Interviewer: What is the target, and where does the minibinder sit?

Designer: It is a DUF2922 domain-containing protein from Clostridium. The binder pairs a strand with one of the target's and lays its helices over a neighbouring hydrophobic patch. All structures and binding changes here are computed predictions, not observations.

Interviewer: The target sequence is MEFTLSMTFTTSNGDKSTISIEGVKENLTQAEASTLMDTIIEKDIFLTKNGTLTGKYSAQLVQKQVTKFNVA

The starting binder is EANDPGNRTVLSARTMIRMVRNVIDNYDEIKAAIDAGKIDDKGLSDDEKRFQRSLYSVMRKNSRARALSILRDFLSLFMKIYAGGDISQ

In silico complex, binder last:
């Protein structure tokens, strides 16, 4: 199954910005997610329409499951 | 047709790794193209274009050595979280 890391940051204009990374490992830890978010903020690598990413708001590891129905 | 709001970005880890490695491996060529105003974003999605602009901003804001250090650190982090790495088990 595919896992997605969904990271929500606070931005300099007071809004939130979400960066989602698809195809991440199943056993991704909180520490790994937090470190990635810290590095994204510290290095100022992402441009957003809402300004710079200033803080960590939330992170979640999302599993997508698809069930196909044959309806013919 | 209105564009999506700019507060959400969705990228695959594989795509991010590929894009960062390309900038690292071809740094001087890409920097020269940026300085000449010849940026090529053909075939990129809106989210991929946004990520490309972010990488190029790192190249503009920093010396060559510092930009490569930042990009290599980021590549290392992306490789740690990537599902397809055979060294991660």

Does swapping in Phe74Met + Phe78Tyr impair this binder's grip?

Designer: No, predicted binding is left intact. In the binder's third helix, Phe74 touches target Thr39, Ile40, Ile45 and Phe46. Methionine keeps only Ile45, at no evident cost, while either ring at 78 meets target Leu36. The start remains our working design, which each step builds on.

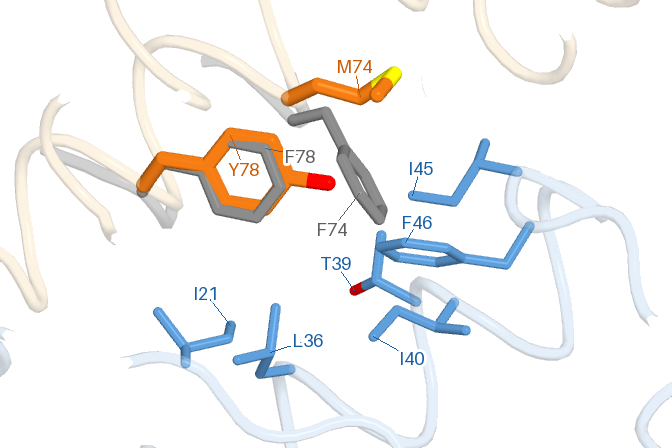
Phe74Met + Phe78Tyr, with old side chains gray, new ones orange, and target residues, including Leu36 and Ile45, blue. In every panel, a dashed line is a polar contact in that particular model; the text goes by what most predictions agree on, which may be fewer bonds.

Interviewer: Does Thr9Leu + Asp73Glu leave binding intact?

Designer: Yes, and predicted binding improves. On the binder's strand, Leu9 keeps the backbone pairing and adds hydrophobic contact with target Ile19 and Phe46. Asp73 has no steady partner, but the longer glutamate reaches target Thr39 and forms a salt bridge with target Lys43. Either swap could be responsible, and both carry forward.

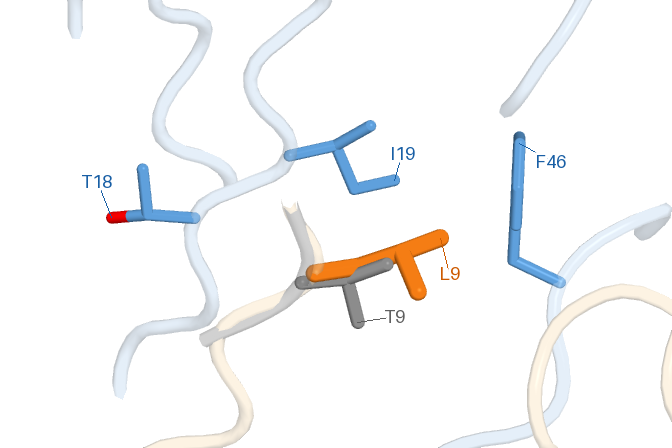
Thr9Leu beside target Thr18, Ile19 and Phe46.

Interviewer: Is Asn7Tyr + Phe78Tyr a favourable change?

Designer: No, it is predicted to be unfavourable. Binder loop residue 7 trades a hydrogen bond to target Ser17 for packing against target Ser17, Ile19 and Thr48. Tyr78 keeps phenylalanine's contacts, while binder Phe74 shifts. The cause is unclear.

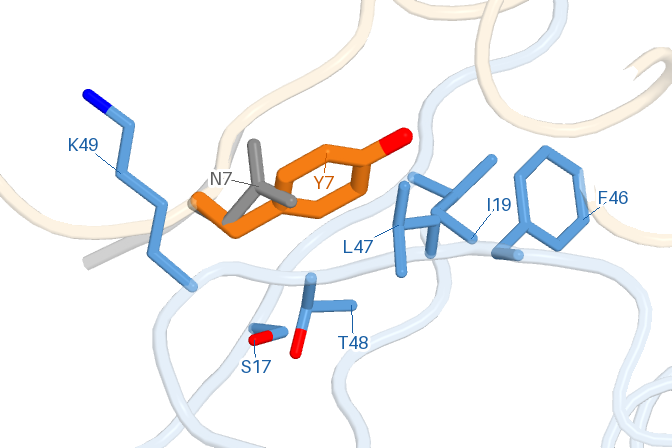
Asn7Tyr near target Ser17, Ile19 and Thr48.

Interviewer: Does Gly6Pro impair binding?

Designer: No, modelled binding holds. Neither residue in this binder loop touches the target steadily. Like any neutral swap, it is set aside.

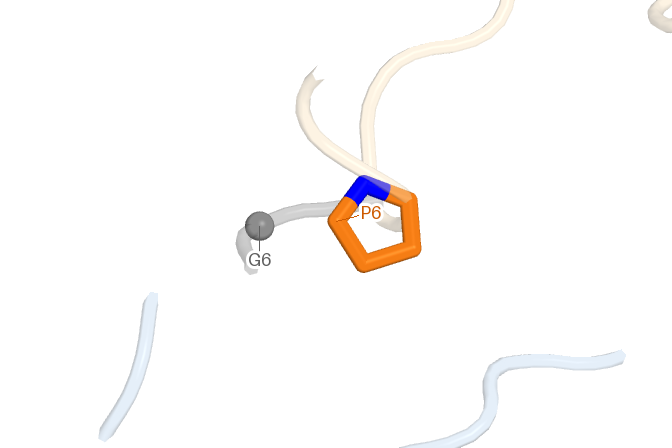
Gly6Pro, with the old binder overlaid on the new pose and no target residue close enough to draw.

Interviewer: Does Phe74Asn + Ala83Met leave binding intact?

Designer: No, predicted binding suffers. Small, polar Asn74 keeps target Ile45 but loses target Leu36, Thr39, Ile40 and Lys43. In the binder's tail, Met83 retains alanine's contacts, so position 74 is the likelier cause.

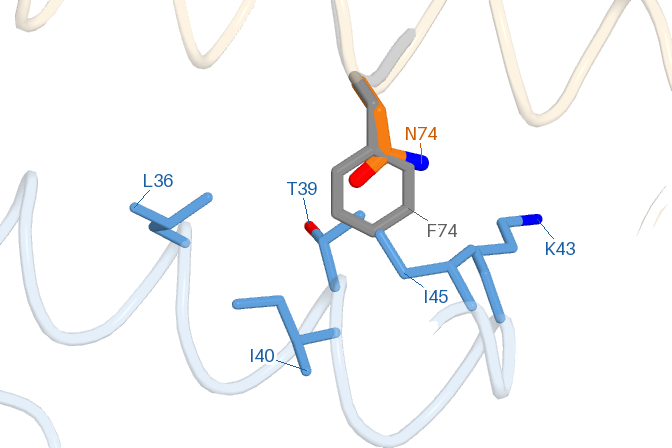
Phe74Asn facing target Leu36, Ile40 and Ile45.

Interviewer: Could you say whether Glu1Asp + Ser12Arg is favourable?

Designer: Yes, it is predicted to be, and both join the working design. Asp1 grazes target Asp15, where glutamate has no steady contact. Ser12 rests against target Glu22, whereas arginine only brushes it and target Ile21. Charge attraction to that glutamate may help, but such faint contacts don't settle it.

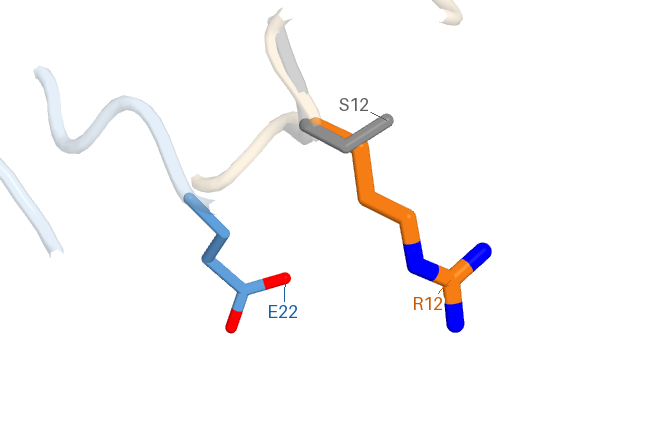
Ser12Arg beside target Glu22.

Interviewer: Does Arg53Ala + Ser57Phe impair binding?

Designer: No, computed binding is about the same. In the binder's second helix, position 53 still skims target Leu47 and position 57 still leans on it, so the ring finds no new partner.

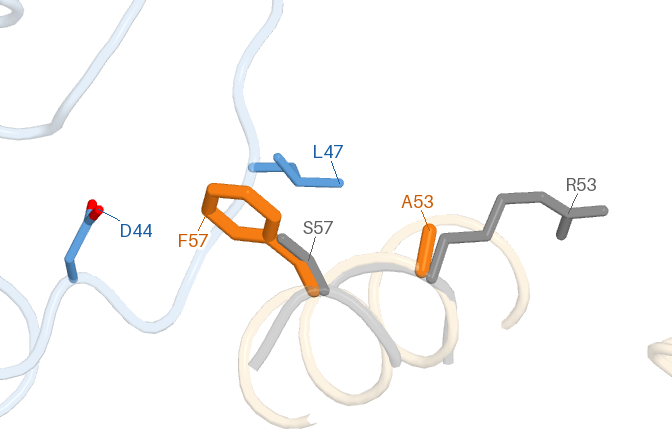
Arg53Ala + Ser57Phe near target Asp44 and Leu47.

Interviewer: Does Arg8Ile + Leu11Tyr leave binding intact?

Designer: Yes, essentially untouched in the prediction. Ile8 makes fuller contact with target Thr18, and Tyr11 reaches target Ile19 and Phe46. Binder Leu9 loses those same two partners, however, so the packing seems merely to change hands.

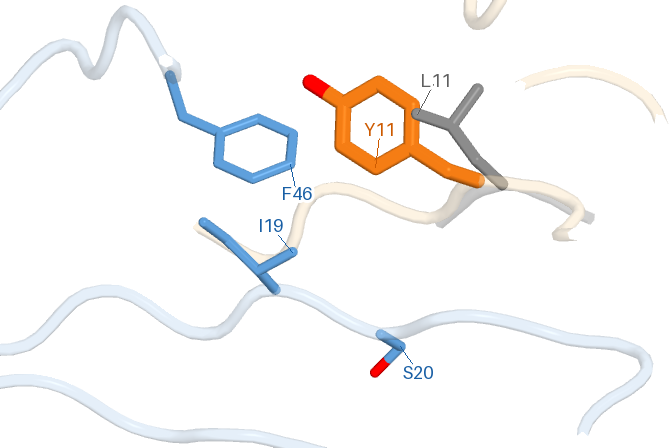
Leu11Tyr with target Ile19, Ser20 and Phe46.

Interviewer: Is Asp4Glu favourable?

Designer: It is predicted to be neutral. This binder loop residue loses a glancing contact with target Lys49, which apparently matters little.

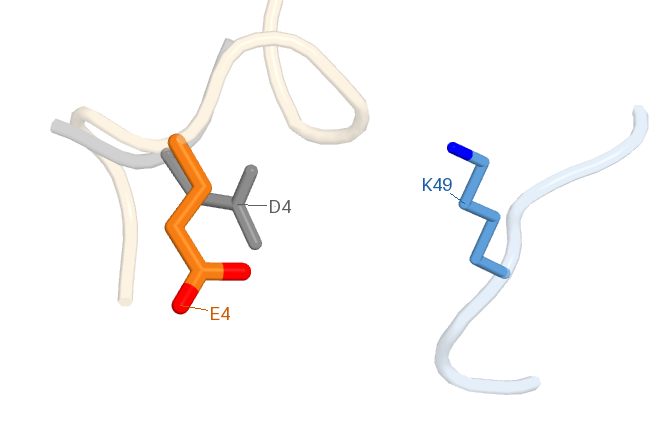
Asp4Glu near target Lys49.

Interviewer: Does Leu9Val + Ala83Asp impair binding?

Designer: Yes, modelled binding is impaired. The shorter Val9 keeps the strand pairing but no longer reaches target Ile19 and Phe46. Asp83 adds contact with target Lys25, yet puts a charge against hydrophobic target Val24. Either could hurt.

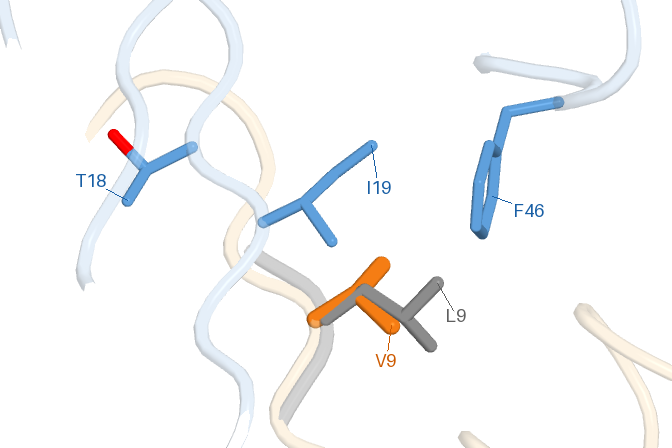
Leu9Val beside target Thr18, Ile19 and Phe46.

Interviewer: Does Leu11Arg leave binding intact?

Designer: No, it impairs predicted binding. The backbone hydrogen bonds to target Ser20 and Glu22 persist, so the contacts don't explain the loss.

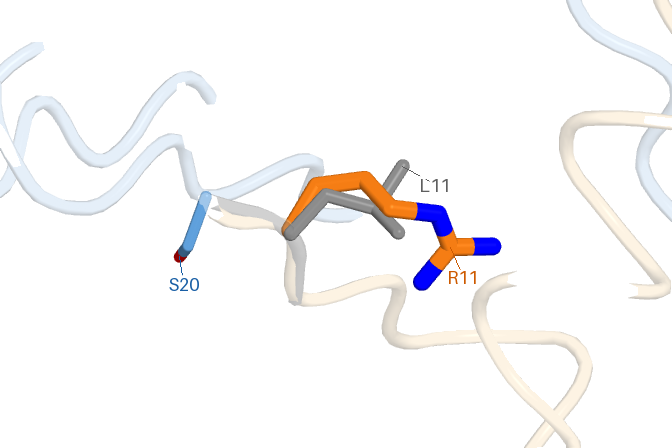
Leu11Arg beside target Ser20.

Interviewer: Is Asn7Tyr + Leu9Asn a favourable change?

Designer: No, the prediction is unfavourable. Tyr7 gains packing on target Ser17 and Thr48 but forfeits a hydrogen bond to target Asn50. Polar Asn9 loses target Ile19 and Phe46, as valine does. Neither swap's share can be separated out.

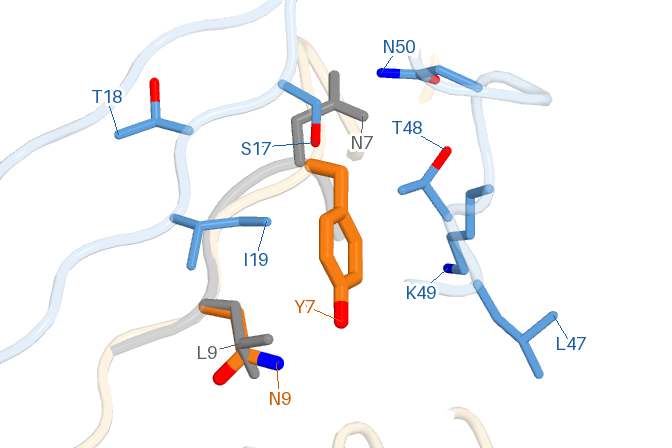
Asn7Tyr + Leu9Asn near target Ser17, Ile19, Thr48 and Asn50.

Interviewer: Does Val10Asn + Phe51Gln impair binding?

Designer: Yes, binding is expected to weaken. Asn10 keeps valine's contacts and adds a hydrogen bond to target Glu22. Gln51 still meets target Phe46, though an amide probably suits that ring less than another ring does. Binder Met16 and Ile81 also lose target Ile21.

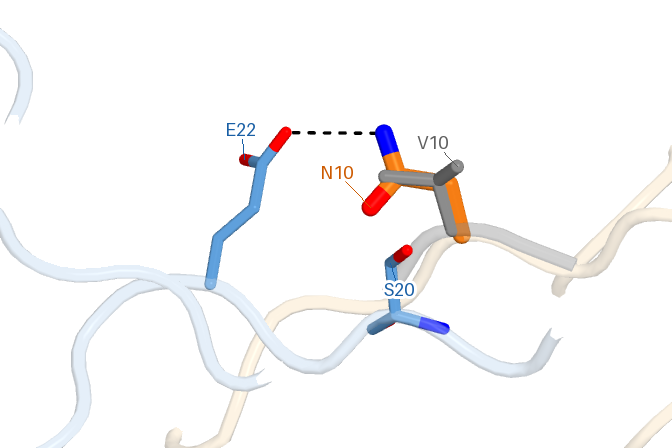
Val10Asn beside target Ser20 and Glu22.

Interviewer: Does Leu11Ile + Ile70Arg leave binding intact?

Designer: No, computed binding worsens. Ile11 preserves the backbone pairing. Arg70 stays against target Lys43 and adds a hydrogen bond to its backbone, but brings like charges together, while binder Glu73 and Phe74 lose packing on target Thr39. That suggests position 70, without clearing position 11.

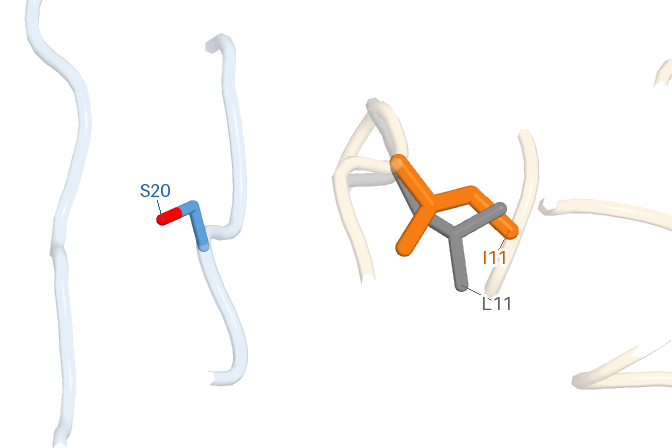
Leu11Ile beside target Ser20.

Interviewer: Could you say whether Phe78Leu is favourable?

Designer: Yes, it is predicted to be, and it enters the working design. Leucine gives up the ring's contact with target Leu36 and only grazes target Ile21. Its neighbours lose some contacts, but binder Ile70, Phe74 and Leu77 gain target Ile45, Phe46 and Thr35, respectively. Perhaps a smaller side chain lets the helix settle better.

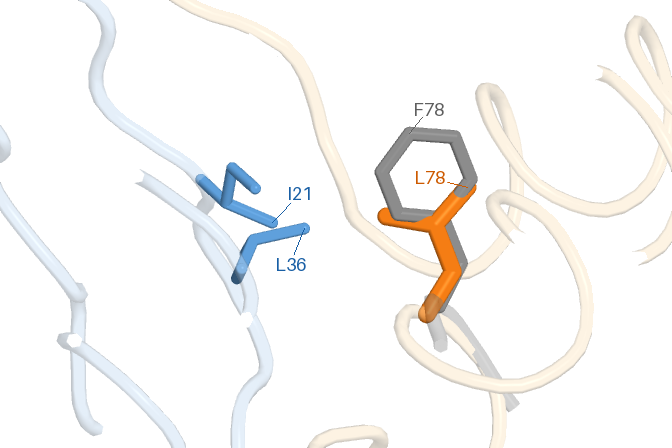
Phe78Leu near target Ile21 and Leu36.

Interviewer: Does Lys61Tyr + Phe74Val impair binding?

Designer: Yes, predicted binding is impaired. In the binder's second helix, Tyr61 loses lysine's salt bridge and hydrogen bond to target Asp44. Val74 keeps target Ile45 but lets go of target Leu36, Ile40 and Phe46, plausibly leaving that patch underfilled.

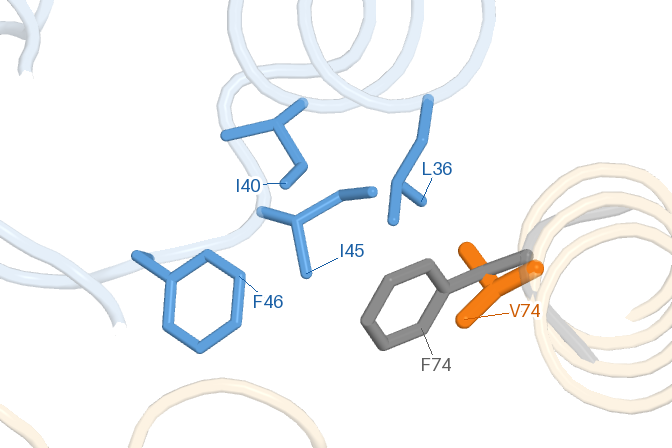
Phe74Val facing target Leu36, Ile40, Ile45 and Phe46.

Interviewer: Does Lys61Asn leave binding intact?

Designer: Yes, modelled binding is essentially untouched, although the contacts with target Asp44 vanish again. That salt bridge looks dispensable, which points toward Val74 in the previous step.

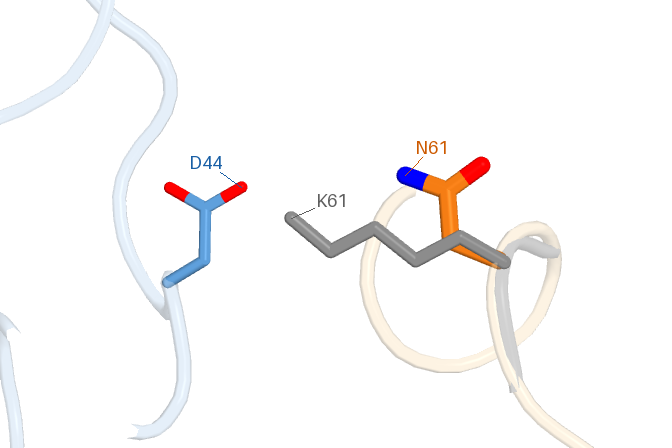
Lys61Asn near target Asp44.

Interviewer: Is Leu11Asn favourable?

Designer: It is predicted to be neither favourable nor harmful. Both residues pair with target Ser20 and Glu22 through the backbone, so a hydrophobic side chain seems unnecessary here.

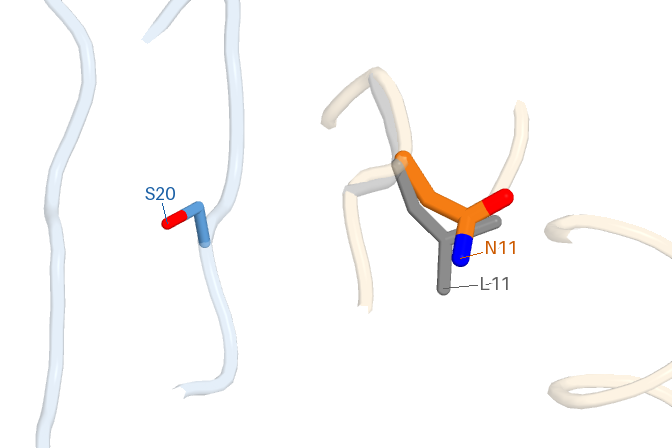
Leu11Asn beside target Ser20.

Interviewer: Which design comes out best overall?

Designer: The one carrying Glu1Asp + Thr9Leu + Ser12Arg + Asp73Glu + Phe78Leu. It is predicted to bind far better than the start, with a confidently modelled interface in which binder Arg12 forms salt bridges with target Glu2 and Glu22.

Its sequence is DANDPGNRLVLRARTMIRMVRNVIDNYDEIKAAIDAGKIDDKGLSDDEKRFQRSLYSVMRKNSRARALSILREFLSLLMKIYAGGDISQ

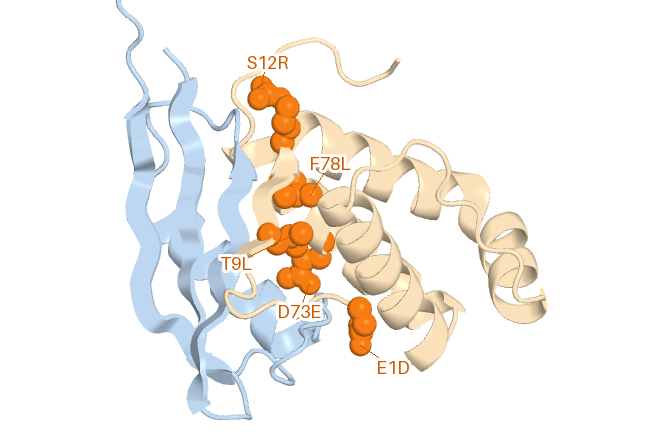
The final complex, target pale blue and binder pale orange, with side chains that differ from the start as orange spheres.

Interviewer: What does this target want from a binder?

Designer: The predictions favour a strand paired with target Thr18, Ser20 and Glu22, with a hydrophobic residue at binder position 9 long enough to reach target Ile19 and Phe46. On the binder's third helix they favour a large hydrophobic residue at 74, phenylalanine or perhaps methionine, and leucine over a ring at 78, with Leu77 and Ile81 extending the packing. Binder Arg12 and Glu73 complement the target's charges, though each arrives with another swap.

The predictions argue against arginine at binder position 11. Less certainly, because the evidence comes from paired swaps, they disfavour valine or asparagine at 9 or 74, tyrosine at 7, glutamine at 51 and arginine at 70.